Interviewer: The target is a bacterial carboxymuconolactone decarboxylase family protein, with this sequence: MIPKRYQQMHQQHPELMQAYEAFGKAAKEAGPLSPREVALVKLAISLGSGLEGAAHSHCRKALEAGCTPDDLRHVALVSAPTIGFPTMMRARSWVEDVIAKASPADPA

The starting minibinder is: SEEEEDQELEQELLEQAGTPEERDRIKHKFVARRQLRFLRRNGDPNDKDVKILVKFFEKRIASNDPDLFEIFKFMVESN

The two are predicted to dock like this:
Amino acid sequence: MIPKRYQQMHQQHPELMQAYEAFGKAAKEAGPLSPREVALVKLAISLGSGLEGAAHSHCRKALEAGCTPDDLRHVALVSAPTIGFPTMMRARSWVEDVIAKASPADPA
Amino acid sequence: SEEEEDQELEQELLEQAGTPEERDRIKHKFVARRQLRFLRRNGDPNDKDVKILVKFFEKRIASNDPDLFEIFKFMVESN
Repeated sequence: MIPKRYQQMHQQHPELMQAYEAFGKAAKEAGPLSPREVALVKLAISLGSGLEGAAHSHCRKALEAGCTPDDLRHVALVSAPTIGFPTMMRARSWVEDVIAKASPADPA
Repeated sequence: SEEEEDQELEQELLEQAGTPEERDRIKHKFVARRQLRFLRRNGDPNDKDVKILVKFFEKRIASNDPDLFEIFKFMVESN
């Protein structure tokens, strides 16, 4: 999420942003799942729905919540019997996009 | 059912879409349709936040306005 766009949306549409955030927070906090577990579930939903931007965002949020790159890869892999192999390979590519950018060891 | 009809319509539109951007717009529009359905069935109609969201989703679904698409996409991606 880009800080300028976040600020702009909250400045231009404050009540809408607050309402949607309240909806998301209520769902996130309504049950026993940890922040790590919630992040993985949201990633899985985004991958299964085919929403590339949301999938990228939830990969980053999952890493921030303490998930590992292997956790993210496993989410993509475990989806194969449910969403099919071609769709799983697309999901894997979106996960790898984020992992590649997050690697501090990459000299390029 | 309404869910089955929506799913069939979304699939038909996605098959006709010519670009990844058009497919993305279609997908996000149907996310909005599903969230509206959820709020209408489960939300308190007197709740201020529910009213704000329902009004926005109705406007988003009825329109091809790219600004409404971008607003909704931001909302989905940030939550």

Where do they meet?

Designer: The binder's second, third and fourth helices cover a largely helical surface. The target offers nonpolar contact at Met9, Leu16, Met17, Ala19, Tyr20 and Phe23, along with charges at Arg5, Glu15, Lys42 and Lys61. All structures and effects here are computed, and none is confirmed by experiment.

Interviewer: Does H28Y/S78E bind worse than the starting design?

Designer: No, it is predicted to bind better, and becomes the baseline. In helix 2, Tyr28 rests against the target's Leu51, which histidine only grazes. In helix 4, Glu78 forms a salt bridge with the target's Lys61, replacing a backbone hydrogen bond. Either could help, and this step cannot separate them.

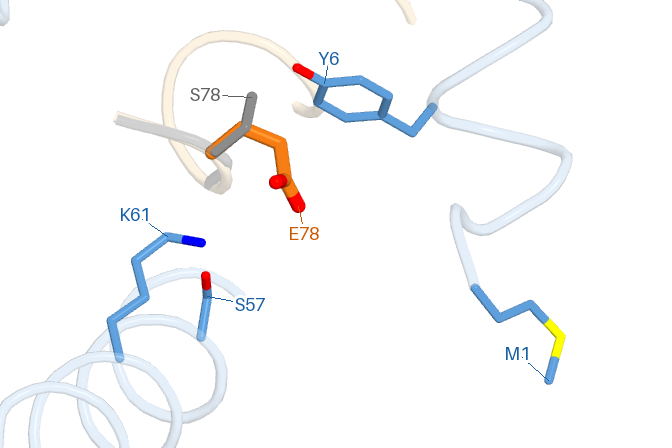
S78E, with the old side chain gray, the new one orange, and target residues Met1, Tyr6, Ser57 and Lys61 blue. Only one of the repeated predictions is pictured each time, with dashes for its possible hydrogen bonds; some don't hold up in repeat predictions, and the text doesn't count them.

Interviewer: Does Q35F/N79D favor or disfavor binding?

Designer: It disfavors predicted binding, so the baseline stays. Phe35 touches the target's Tyr20 and Phe23 but cannot keep glutamine's hydrogen bond to Tyr20. At the binder's tail, Asp79 gains a salt bridge to the target's Lys42 and loses contact with Glu21. The binder's Leu53 and Phe57 also lose aromatic partners, so the losses may outweigh the gains.

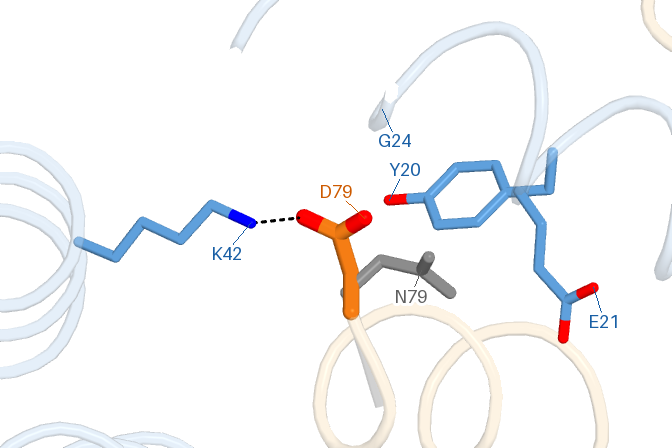
N79D with target residues Tyr20, Glu21, Gly24 and Lys42.

Interviewer: How does F56Y/E77N compare with the baseline?

Designer: It is expected to bind worse and is dropped. Tyr56 still meets the target's Leu16, but brings a hydroxyl toward a nonpolar partner. Neutral Asn77 keeps contact with the target's Gly53, Ala54 and Ser57 while losing the salt bridge to Arg5. The binder's Lys27 also loses its hydrogen bond to the target's Gly50. Either replacement could be responsible.

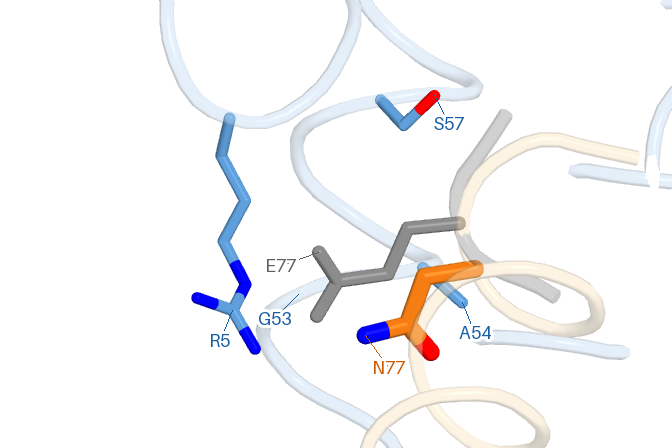
E77N with target residues Arg5, Gly53, Ala54 and Ser57.

Interviewer: What is the outcome of A62G?

Designer: Modelled binding is about unchanged, and alanine stays. This helix 3 position makes no lasting contact with the target either way. Elsewhere, the binder's Gln35 and Leu53 lose some packing, apparently at little cost.

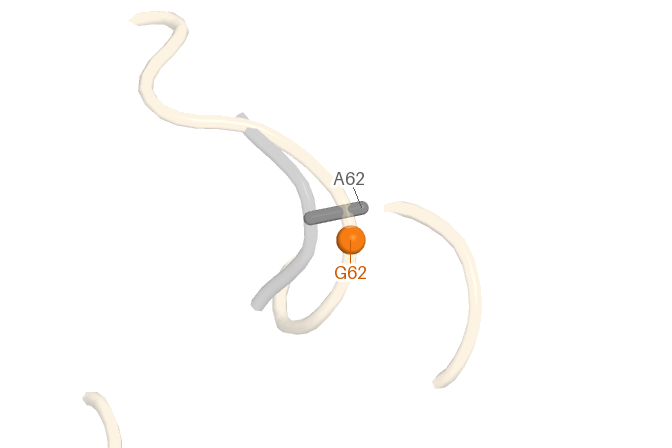
A62G, with no target residue near enough to draw.

Interviewer: How would I52K/F74V change engagement?

Designer: It greatly weakens predicted engagement and is discarded. In the baseline, Ile52 lies against the target's Glu15, Leu16 and Ala19, while Phe74 nestles among Arg5, Tyr6, Met9, His10 and Met17. The variant cannot be placed reliably, so its contacts are unknown. Adding charge to one packed site while shrinking another is a plausible cause.

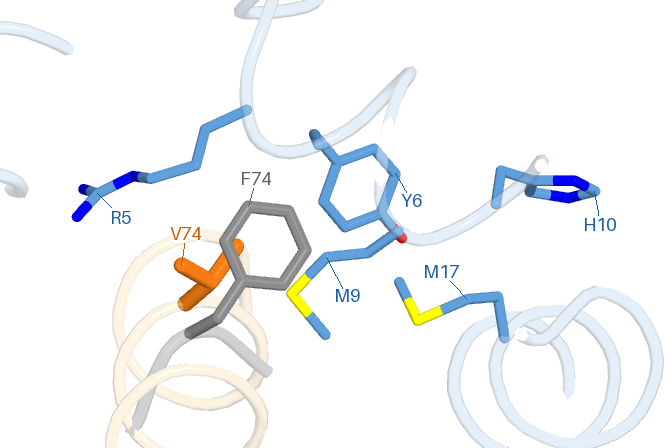
F74V with target residues Arg5, Tyr6, Met9, His10 and Met17.

Interviewer: Is F56I worse at binding than the baseline?

Designer: Yes, far worse in the prediction, so phenylalanine stays. Both side chains touch the target's Leu16 from helix 3, and the contacts don't explain the drop. Branched isoleucine may fill the space less well than a flat ring, or support the helix less well.

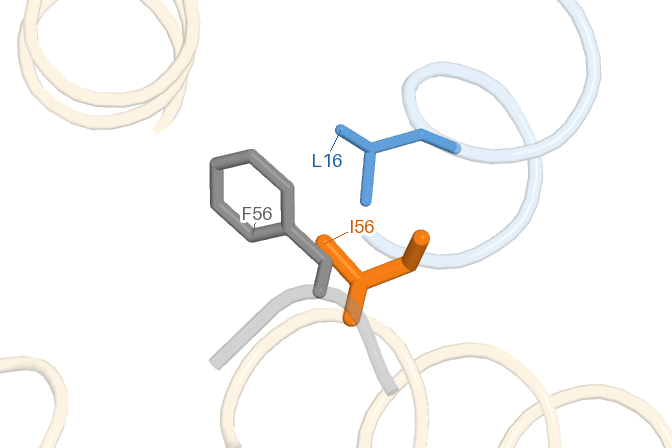
F56I with target residue Leu16.

Interviewer: Does F57Y favor binding or disfavor it?

Designer: It is computed to disfavor binding and is set aside. Phe57 sits against the target's Tyr20, whereas Tyr57 only brushes it. The binder's Gln35, Leu53 and Asn79 also lose packing, though Glu78 reaches the target's Tyr6. The added hydroxyl may unsettle the cluster around Tyr20.

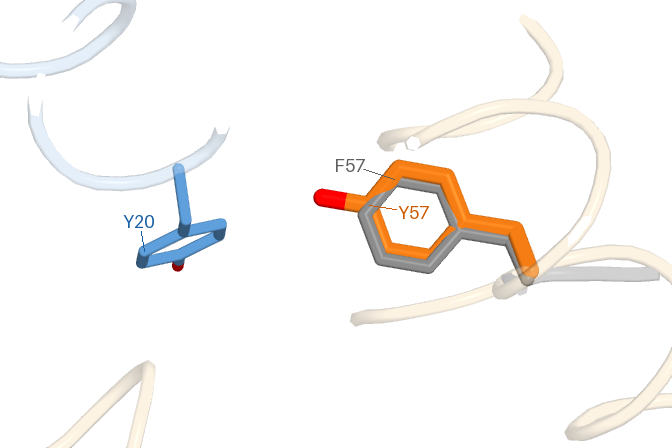
F57Y with target residue Tyr20.

Interviewer: Following F72W/F74A, how does the binder compare?

Designer: It is predicted to bind worse, and the baseline holds. In helix 4, the larger Trp72 makes fuller contact with the target's Tyr20, but Gln35 and Phe57 stop packing there. Ala74 retains only the target's Met9 from the pocket that phenylalanine fills. Emptying that pocket is a likely cost, though tryptophan may contribute.

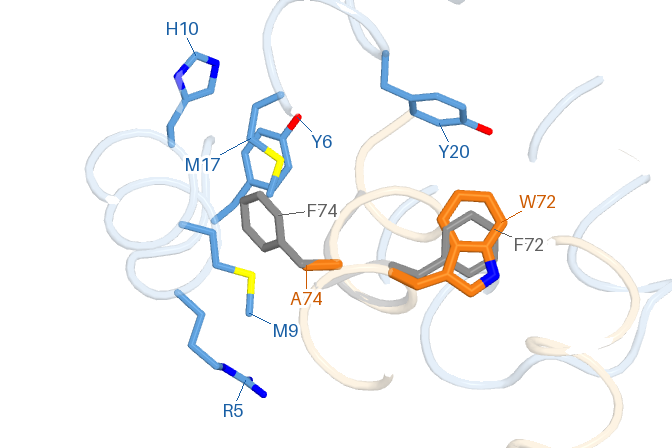
F72W/F74A with target residues Arg5, Tyr6, Met9, His10, Met17 and Tyr20.

Interviewer: How would you characterize N79G?

Designer: Predicted binding is severely impaired, so asparagine stays. Glycine keeps the backbone hydrogen bond to the target's Lys42, but has no side chain to set against Tyr20 and Glu21. The binder's Gln35 and Phe57 also let go of Tyr20. This terminal residue seems to help hold that cluster together.

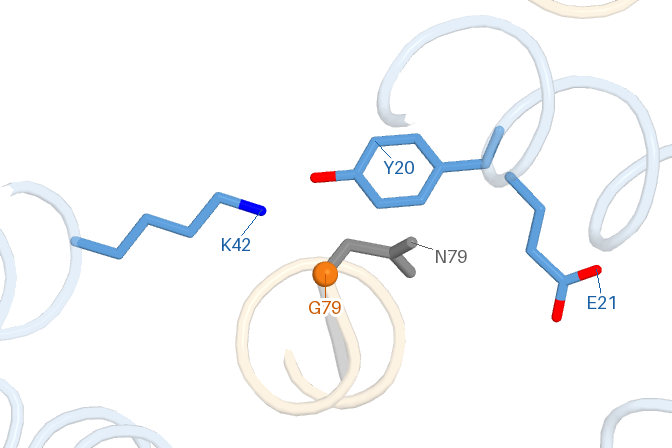
N79G with target residues Tyr20, Glu21 and Lys42.

Interviewer: What does D24E do to engagement?

Designer: It strengthens modelled engagement and joins the baseline. Neither residue steadily touches the target, but nearby Lys27 gains a hydrogen bond to the backbone of the target's Ser49. Glutamate generally suits helices better than aspartate, so it may help indirectly by steadying helix 2.

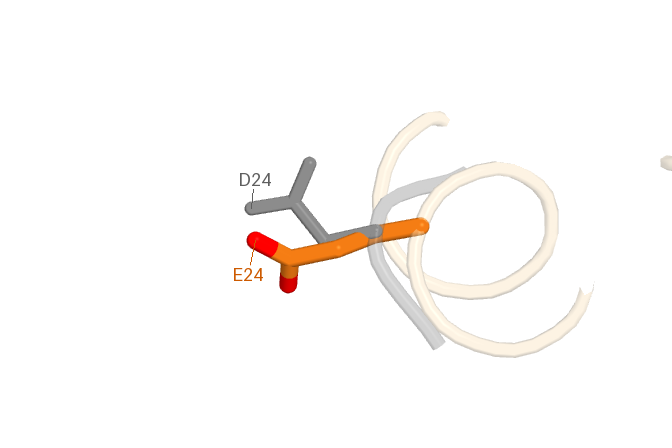
D24E, with no target residue within drawing range.

Interviewer: Does V76P bind worse than this baseline?

Designer: Yes, it is expected to be much worse and is rejected. Val76 only skims the target's Tyr20 and His58, yet the proline variant has no dependable bound arrangement. Proline lacks a backbone amide hydrogen and probably distorts helix 4, which carries many interface residues.

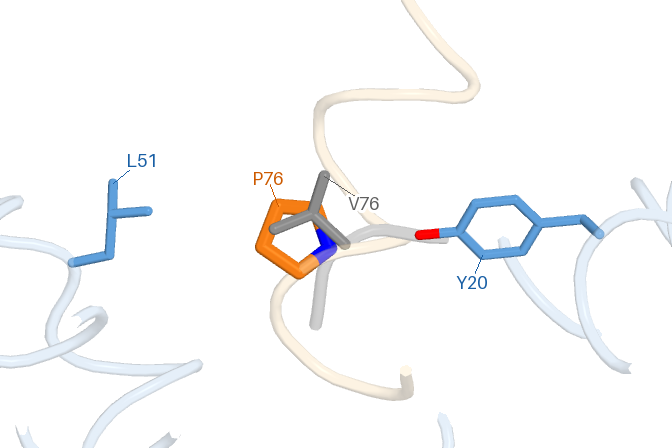
V76P with target residues Tyr20 and Leu51.

Interviewer: Does R60Y work for or against binding?

Designer: It favors binding in the prediction and is carried forward. Neither side chain at this helix 3 position makes sustained contact with the target, and the binder's Glu77 even loses its salt bridge to the target's Arg5. The contacts don't account for the gain.

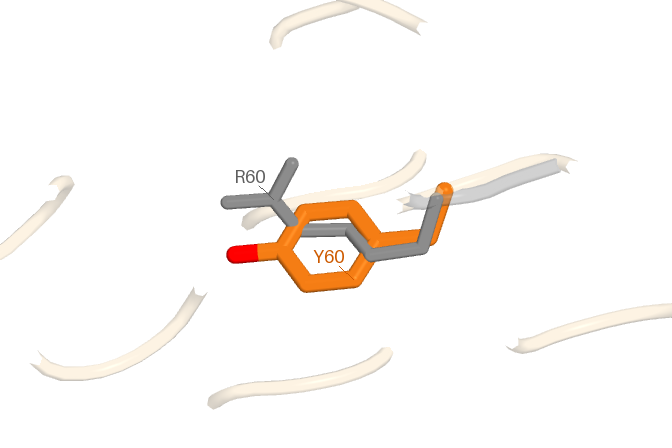
R60Y, with no target residue close enough to show.

Interviewer: Where does D49K/N64D leave the binder?

Designer: It is predicted to bind comparably, so neither replacement is kept. Lys49 retains contact with the target's Ala19 and extends to Ala22, while loop position 64 stays out of contact. These alanines offer no charge to pair with, which may explain why the charge reversal is tolerated.

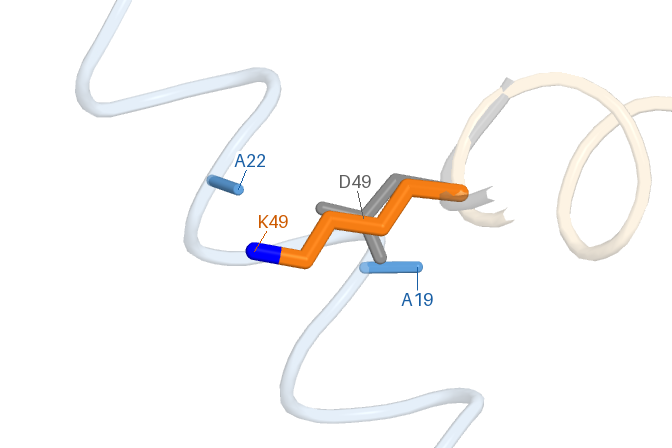
D49K with target residues Ala19 and Ala22.

Interviewer: What outcome does F72Y give?

Designer: Computed binding is essentially unchanged, and phenylalanine remains. Its faint contact with the target's Tyr20 disappears, and the binder's Gln35 and Leu39 lose some packing. Position 72 appears peripheral enough to accept a hydroxyl.

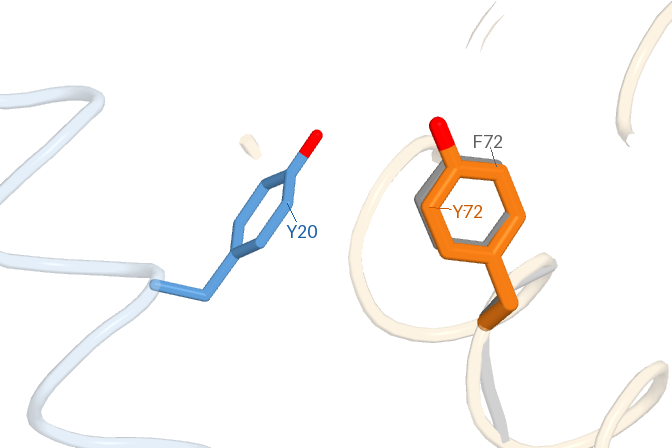
F72Y with target residue Tyr20.

Interviewer: How would K48Q alter engagement?

Designer: It leaves predicted engagement about the same, so lysine stays. Glutamine gives up the salt bridge from helix 3 to the target's Glu15 and finds no other steady partner. Salt bridges exposed to water often contribute little, which may apply here.

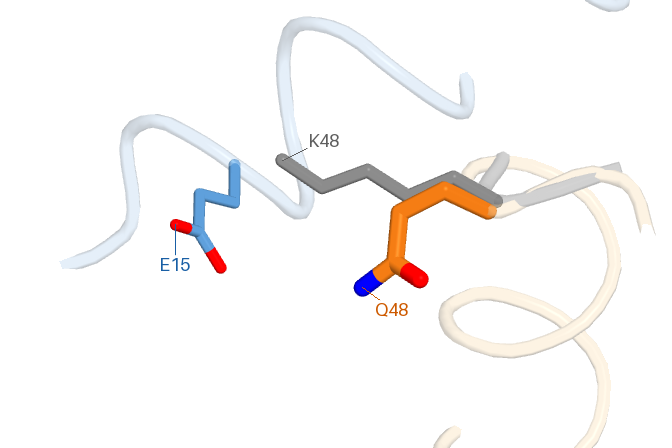
K48Q with target residue Glu15.

Interviewer: Is I52Y/I71Q a poorer binder than the baseline?

Designer: Yes, far poorer as modelled, and it is dropped. Bulky Tyr52 keeps the target's Glu15 and Leu16 but loses Ala19. Gln71 keeps the target's Met9 and His13, adding a hydrogen bond to the latter. Meanwhile, the binder's Phe38 and Leu39 lose the target's Phe23. The new bond seemingly cannot offset the disturbed packing, though neither replacement can be blamed alone.

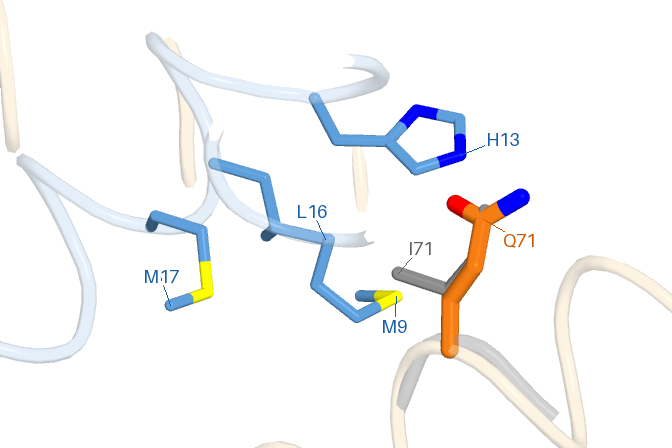
I71Q with target residues Met9, His13, Leu16 and Met17.

Interviewer: Does L53Y favor or disfavor binding?

Designer: It strongly disfavors predicted binding, so leucine stays. Leu53 fits against the target's Ala19, Tyr20 and Phe23, while the tyrosine variant yields no trustworthy placement. A larger ring with a polar tip probably overfills this nonpolar space.

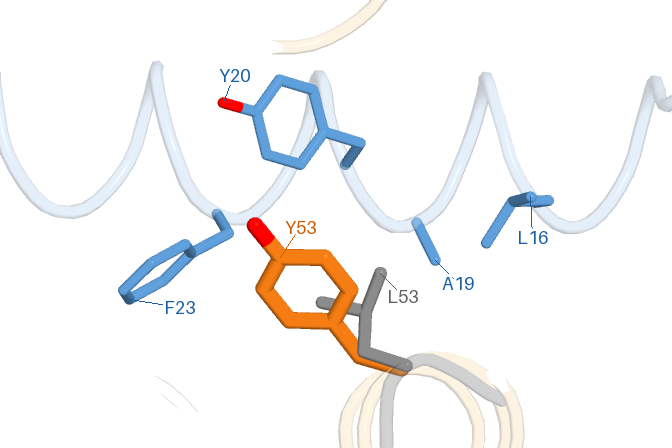
L53Y with target residues Leu16, Ala19, Tyr20 and Phe23.

Interviewer: Which design is best overall?

Designer: The one carrying D24E/H28Y/R60Y/S78E. It is predicted to bind far better than the start, with a confidently modelled interface. Its sequence is: SEEEEDQELEQELLEQAGTPEERERIKYKFVARRQLRFLRRNGDPNDKDVKILVKFFEKYIASNDPDLFEIFKFMVEEN

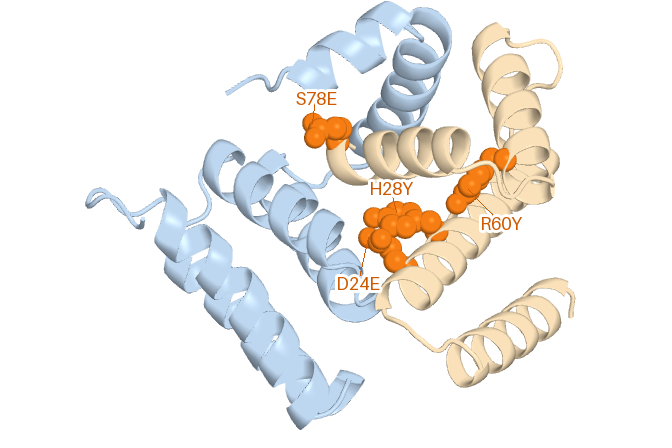
The final complex, with the target pale blue, the binder pale orange and side chains that differ from the start as orange spheres.

Interviewer: What does this target want from a binder?

Designer: The predictions favor closely fitted nonpolar side chains on the target's Leu16, Ala19, Tyr20 and Phe23. The clearest cases are the binder's Leu53, Phe56 and Phe57, with Asn79 also covering Tyr20. They appear to favor aliphatic Ile52 and Ile71, aromatic Phe74 and hydrogen-bonding Gln35 too, though those change only in pairs.

Around that core, the favored design sets Tyr28 against the target's Leu51, acidic Glu78 against Lys61, and Lys27 against the backbone of Ser49 and Gly50. Glu24 and Tyr60 help without steady contact, while binder positions 48, 49, 62, 64 and 72 tolerate the replacements tried.

The predictions argue against crowding or shrinking the core side chains, adding a hydroxyl at 57, placing proline at 76 or stripping the side chain from 79. An extra polar bond does not appear to make up for lost packing.